# Side-chain changes in a minibinder against CheW

The target is the CheW protein from Alphaproteobacteria.

Target sequence: MLVSTFTLGDLYLGIDIILVREINRSMECTPVPGAPNYIRGMLNIRGRVITLFDLKNRLSWSDDPRSGVFNAEIGNDGKPAKQYNVILKTRSEVAQIDRDIAMSRCPWSDPVGLVVDQLGDVRDIVDDTILPSPANLRGISADFVHGVVEFERNLLVILDVAQVLGFEQNAA

Starting binder sequence: MNDVERLTALAYYLMDNAKGPRARKHFEESLAEAEEISRKSNDTAKEREDMTIFLINVLLEFLAIARIEEKEAQQ

Folding the sequences together gives this model.
């Protein structure tokens, strides 16, 4: 599985690259009055209206100030920190590539994107190396996690994108 | 190795495993565009980041086309 990786502070995350349509720099978006705090806003790219998720708020993740990780939200000059949009394919777009993945893993039909702090590498992950989510992943719900992969001194957390977007998985 | 070099190496590796003509054409056209952007570049930090984003987006489209062509060849 090829995984698009990125970070939220010191948290190393990834998603299956087949689900990714486009990556761009974060840009000003239109707030949605009354939306949950994990909805950053709406963005129009070339006529497509995209709902942006604030991924840090969605996961209830906060940086540990003692970890030594630089908080990019506050620059030295007081300017807003640079972030990135990971724009996702819709179910119909994924279905053109792989219908089984679209039907099993992509319940969303509308354009959405995830706002992240830093872009990482694209990694080729051997599926057999993917482990179940640990029960205690620094407060992140295991429901948001597809699996985890151990690297040297890091843990790559592969997200369950459908769960992150709020699509309930019925019990089997 | 910097992000541009790593992404370029990955793209070449994946192209060697892809047999379809549309995926190969997309990759060749995208590399030509990357070379033109690099030729006009002043090698600023912003321009290097723009190239990283460009190359990731090239990989996204290349992989989509390659997967479609692979499935078509299996029909």
């Amino acid at each position: 599985m090829l995984v698009s990786t990125f970070t939220l502070g010191d948290l190393y995350l990834g998603i299956d690259i087949i689900l990714v349509r486009e990556i761009n720099r974060s840009m000003e978006c239109t707030p949605v009055p009354g939306a949950p705090n994990y909805i950053r806003g709406m963005l129009n790219i070339r006529g497509r209206v995209i709902t942006l998720f604030d991924l840090k708020n969605r996961l209830s993740w906060s940086d540990d100030p003692r970890s030594g990780v630089f908080n990019a939200e506050i620059g030295n000059d007081g300017k807003p920190a640079k972030q990135y949009n990971v724009i996702l394919k819709t179910r119909s777009e994924v279905a053109q590539i792989d219908r089984d993945i679209a039907m099993s893993r992509c319940p969303w039909s509308d354009p959405v994107g995830l706002v992240v702090d830093q872009l990482g590498d694209v990694r080729d992950i051997v599926d057999d190396t993917i482990l179940p989510s640990p029960a205690n992943l620094r407060g992140i719900s295991a429901d948001f996690v597809h699996g985890v992969v151990e690297f040297e001194r890091n843990l790559l957390v592969i997200l369950d994108v459908a769960q992150v977007l709020g699509f309930e998985q019925n019990a089997a | 190795m910097n992000d541009v070099e790593r992404l370029t190496a990955l793209a070449y590796y994946l192209m060697d495993n892809a047999k379809g003509p549309r995926a190969r054409k997309h990759f060749e056209e995208s590399l030509a565009e990357a070379e033109e952007i690099s030729r006009k570049s002043n090698d600023t930090a912003k321009e290097r980041e723009d190239m990283t984003i460009f190359l990731i987006n090239v990989l996204l489209e290349f992989l989509a086309i390659a997967r479609i062509e692979e499935k078509e060849a299996q029909q």

Every structure and every effect on binding described here comes from computation, not from an experiment.

## 1. Positions 50 and 67

Changing the binder from D to H at position 50 and R to K at position 67 is predicted to impair binding severely. Both sit in helix 3. H50 loses the salt bridge to target R25, and binder E49 stops packing against that arginine. K67 keeps the salt bridge to target D98, so position 50 is the likelier cause, though the changes are not separated. The starting design remains the parent, the best design so far.

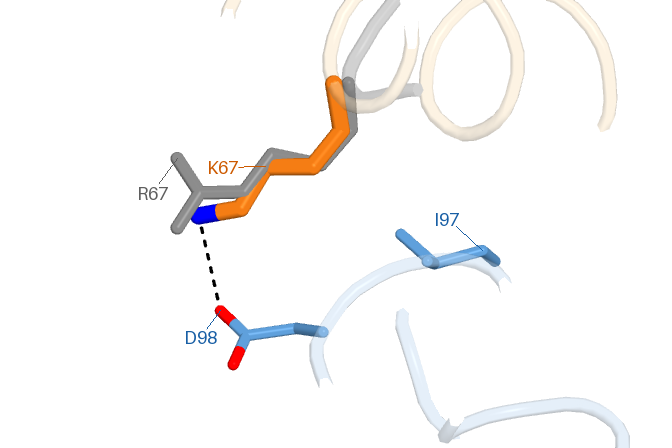
R to K at position 67, with the old side chain gray, the new one orange, and target I97 and D98 blue. Dashes in these pictures mark polar contacts in a single prediction; the text follows the consensus of the predictions, so the two can differ.

## 2. Position 67

R to N at position 67 ranks worse and is dropped. The short, neutral asparagine still touches target I97 but has no salt bridge to target D98. Binder A64 and I68 also lose contact with I97, which suggests that a long, positive side chain helps seat this end of the helix.

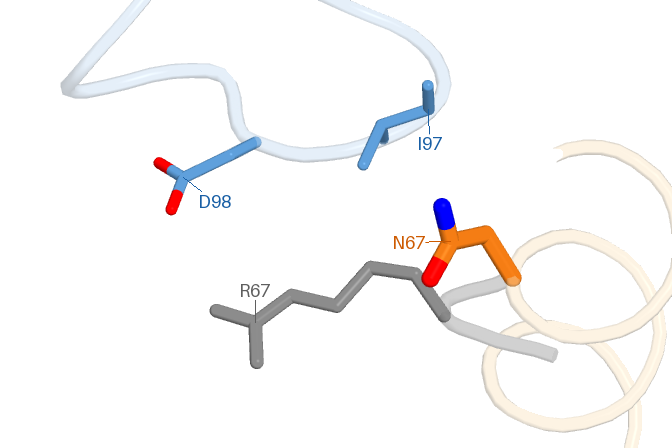
R to N at position 67, beside target I97 and D98.

## 3. Position 63

L to A at position 63 is expected to enhance affinity greatly. The leucine in helix 3 rests against target L2 and I17, whereas alanine only grazes them and I18. New contacts appear around it: binder I56 with target V122, binder F62 with target L2, and binder R67 packing against target D98. The smaller side chain probably lets the helix settle closer. This variant becomes the parent.

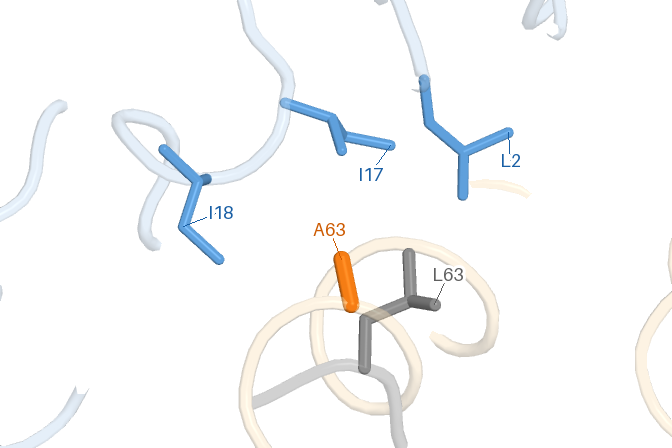
L to A at position 63, with target L2, I17 and I18.

## 4. Positions 67 and 71

Together, R to I at position 67 and K to R at position 71 are predicted to destabilize the complex. I67 makes nonpolar contact with target I18 and I97 but gives up the salt bridge to D98. In the parent, K71 pairs with target D98 and D100, while R71 pairs only with D98. Poorer charge pairing with this acidic patch may explain the result, and neither change is kept.

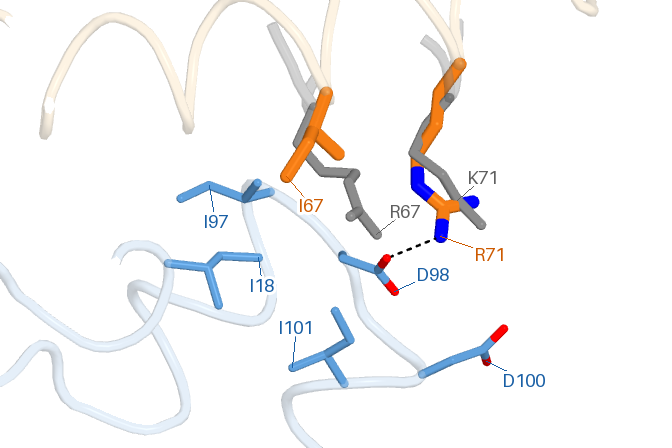
R to I at position 67 and K to R at position 71, near target I18, I97, D98 and D100.

## 5. Position 46

K to D at position 46 is predicted to be neutral. It removes a positive charge near target R25, and adds a backbone hydrogen bond to R25 and a salt bridge to target K82. These look favorable, so the contacts do not explain the lack of gain. The parent keeps K46.

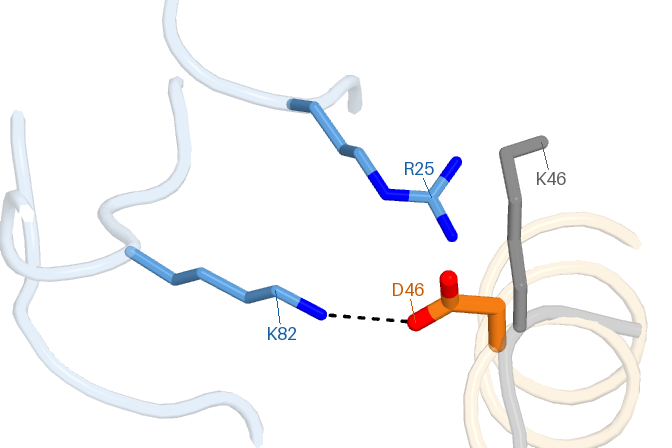
K to D at position 46, with target R25 and K82.

## 6. Position 62

F to V at position 62 is expected to reduce affinity. The phenylalanine ring lies against target L2, which valine seems too short to reach. Binder I56 also loses contact with target I23 and V122, so the effect appears to spread along helix 3. F62 stays.

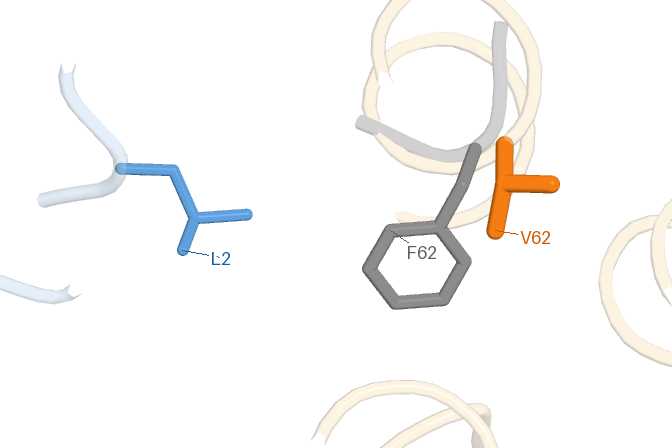
F to V at position 62, beside target L2.

## 7. Positions 3 and 60

The variant with D to I at position 3 and L to I at position 60 is predicted to improve binding. In helix 1, D3 holds a negative charge near target D121. Isoleucine removes that repulsion and packs against target G120 and D121, and binder L7 now reaches D121 too. In helix 3, I60 keeps the leucine's contacts with target I17, V20 and E22 and adds R21 and I23. Either change could be responsible, and both pass into the new parent.

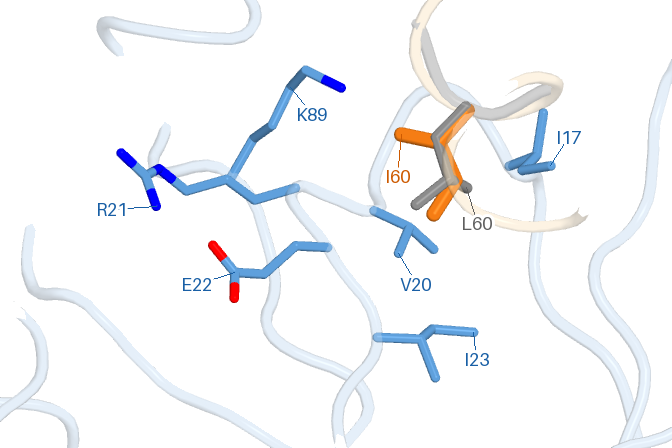
L to I at position 60, among target I17, V20, R21, E22 and I23.

## 8. Position 10

With L to K at position 10, the design ranks about the same. Leucine packs against target V122, while lysine only brushes V122 and D124 and forms no salt bridge. This helix 1 contact appears to contribute little. The parent is unchanged.

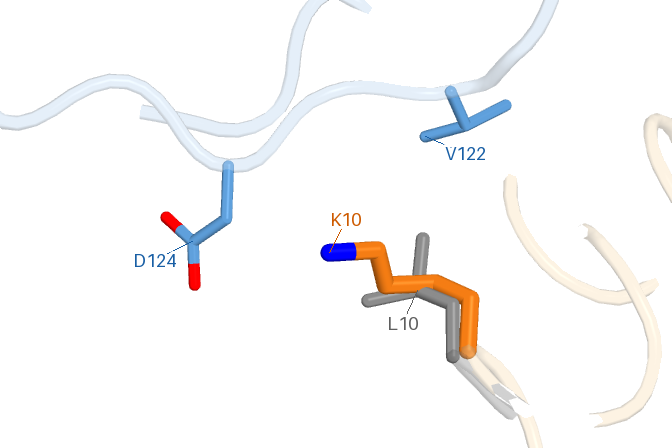
L to K at position 10, near target V122 and D124.

## 9. Positions 49 and 60

Combining E to R at position 49 with I to R at position 60 is predicted to be deleterious. E49 forms salt bridges with target R25 and K82 and a hydrogen bond with Y84; arginine loses these and puts a like charge beside R25. R60 gains a hydrogen bond to the backbone of target R21 but lies near target K89, and binder N57 loses its bond to the backbone of target I23. Repulsion at either site is a plausible cause. Both changes are dropped.

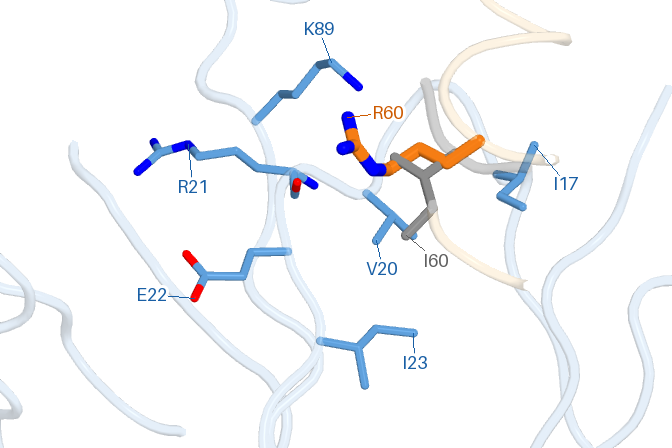
I to R at position 60, with target I17, V20, R21 and K89.

## 10. Positions 7 and 63

L to F at position 7 with A to G at position 63 ranks worse. Phenylalanine only skims target D121 and V122, where leucine packs, and binder I3 and R6 lose their packing against that strand. G63 retains just a faint contact with target I18, and glycine generally makes a helix less stable. Either effect could matter, and the parent stands.

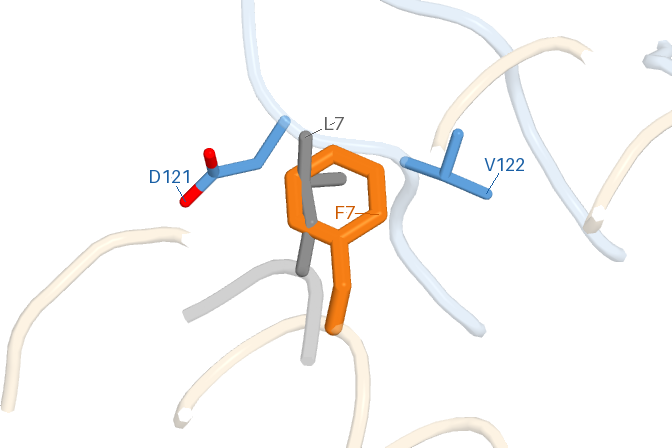
L to F at position 7, beside target D121 and V122.

## 11. Positions 49 and 60

E to W at position 49 and I to W at position 60 are together predicted to destabilize the complex strongly. W49 trades the polar network with target R25, K82 and Y84 for contact with Q118. W60 still touches target I17, V20 and R21 but loses E22 and I23. Lost charge pairing and excess bulk may both contribute, and neither change is carried forward.

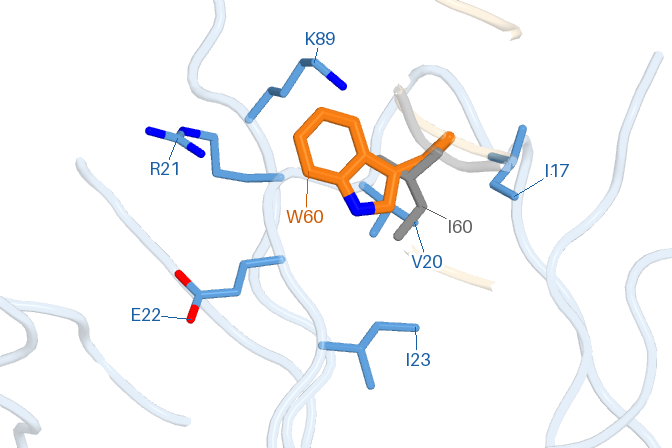
I to W at position 60, among target I17, V20, R21, E22 and I23.

## 12. Positions 10 and 60

Pairing L to W at position 10 with I to W at position 60 is expected to reduce affinity sharply. W10 reaches target L2 and D124 as well as V122, and W60 gains target K89 while losing I23. However, binder I3 loses target D121 and binder I56 loses target V122. The large rings may make their contacts at their neighbors' expense. The parent is retained.

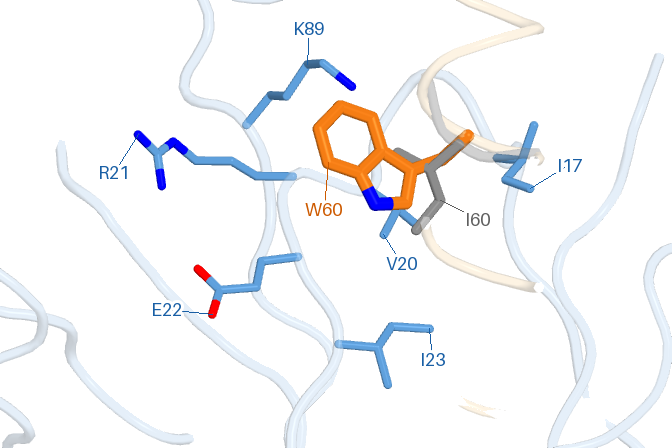
I to W at position 60, with target I17, E22, I23 and K89.

## 13. Positions 50 and 60

D to G at position 50 plus I to W at position 60 is predicted to impair binding, and is set aside. Glycine removes the salt bridge to target R25. W60 hydrogen-bonds to the backbone of target R21 but again misses I23. Every W60 variant ranks below the parent, which suggests a poor fit, although tryptophan is never tested alone.

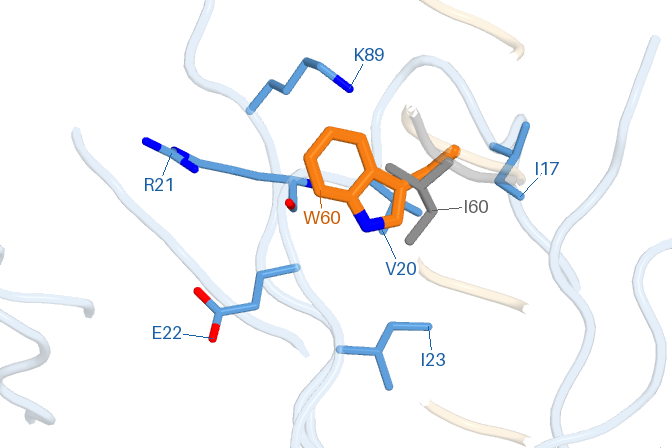
I to W at position 60, near target V20, R21, E22 and I23.

## 14. Positions 19 and 58

K to E at position 19 and V to I at position 58 are jointly predicted to be neutral. Position 19 lies in a loop and position 58 in helix 3. Neither has a lasting contact with the target before or after, which fits the result. The changes are not kept.

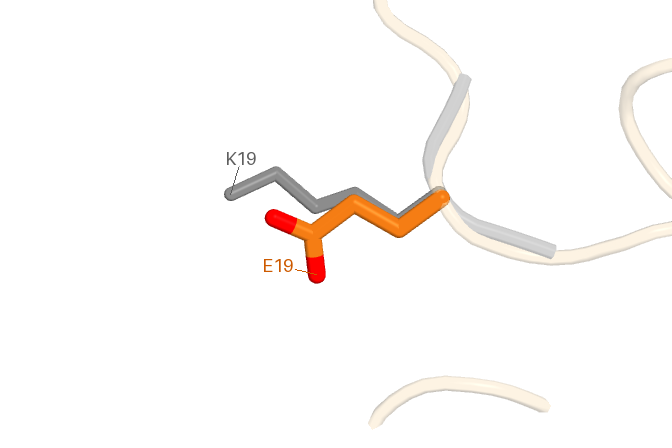
K to E at position 19, with no target residue near enough to draw.

## 15. Position 53

I to A at position 53 leaves predicted affinity about unchanged. Isoleucine lies against target R25 and Y84, whereas alanine scarcely reaches target L119. Binder E49 also loses its hydrogen bond to Y84 and its packing there and on R25. A new contact between binder T52 and target L119 may compensate, but the contacts do not fully explain this tolerance. The parent keeps I53.

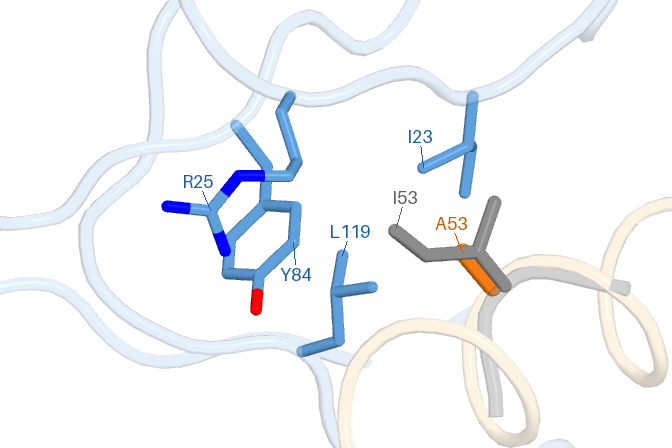
I to A at position 53, with target I23, R25, Y84 and L119.

## 16. Position 70

E to A at position 70 ranks about level with the parent and is not adopted. Neither side chain at this helix 3 position engages the target consistently, so the charge appears dispensable.

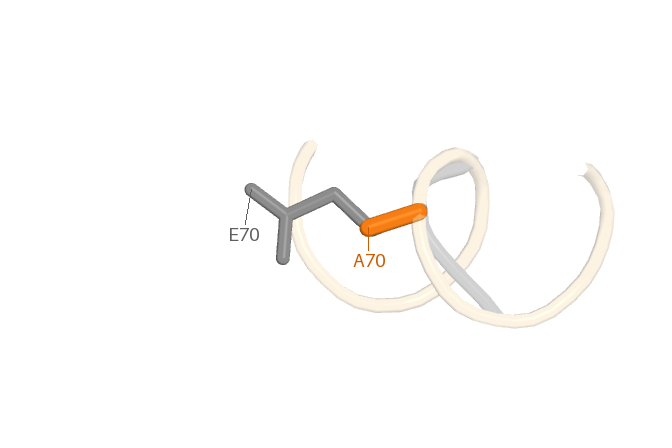
E to A at position 70, with no target residue close enough to show.

## The best design and what the target favors

The best design is variant 7, which ranks far better than the start and has a confidently predicted interface. It carries D to I at position 3, L to I at position 60 and L to A at position 63.

Final binder sequence: MNIVERLTALAYYLMDNAKGPRARKHFEESLAEAEEISRKSNDTAKEREDMTIFLINVLIEFAAIARIEEKEAQQ

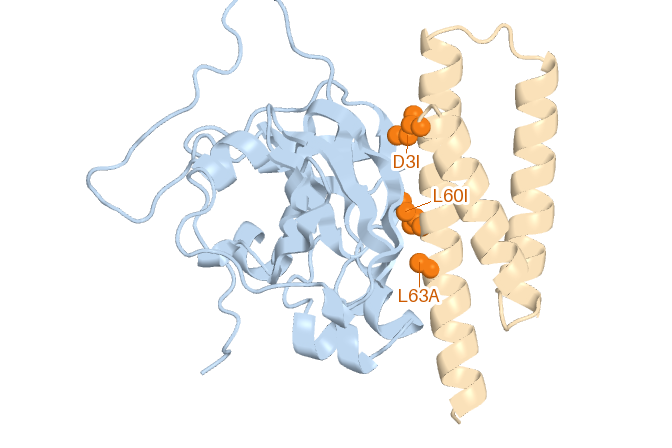
The final complex, with the target pale blue, the binder pale orange, and side chains that differ from the start as orange spheres.

The predictions favor a nonpolar center on helix 3 with carefully matched sizes. Alanine at position 63 gives the clearest gain. Isoleucine at position 60 fits against target I17 and V20 through I23, and phenylalanine at position 62 reaches target L2. Binder I56 adds packing, and binder N57 bonds to the backbone of target I23. On helix 1, aliphatic I3 and L7 cover target G120 through V122, while binder R6 pairs with target D121.

On either side of this center, the predictions favor complementary charges: acidic residues at positions 49 and 50 facing target R25, and long, basic ones at positions 67 and 71 facing target D98. Binder positions 10, 19, 46, 53, 58 and 70 tolerate the changes tried.

The predictions disfavor leucine at position 63, valine at position 62 and a neutral residue at position 67. From paired changes only, they also argue against tryptophan or arginine at position 60, phenylalanine at position 7, glycine at position 63, and removing the acids that face target R25.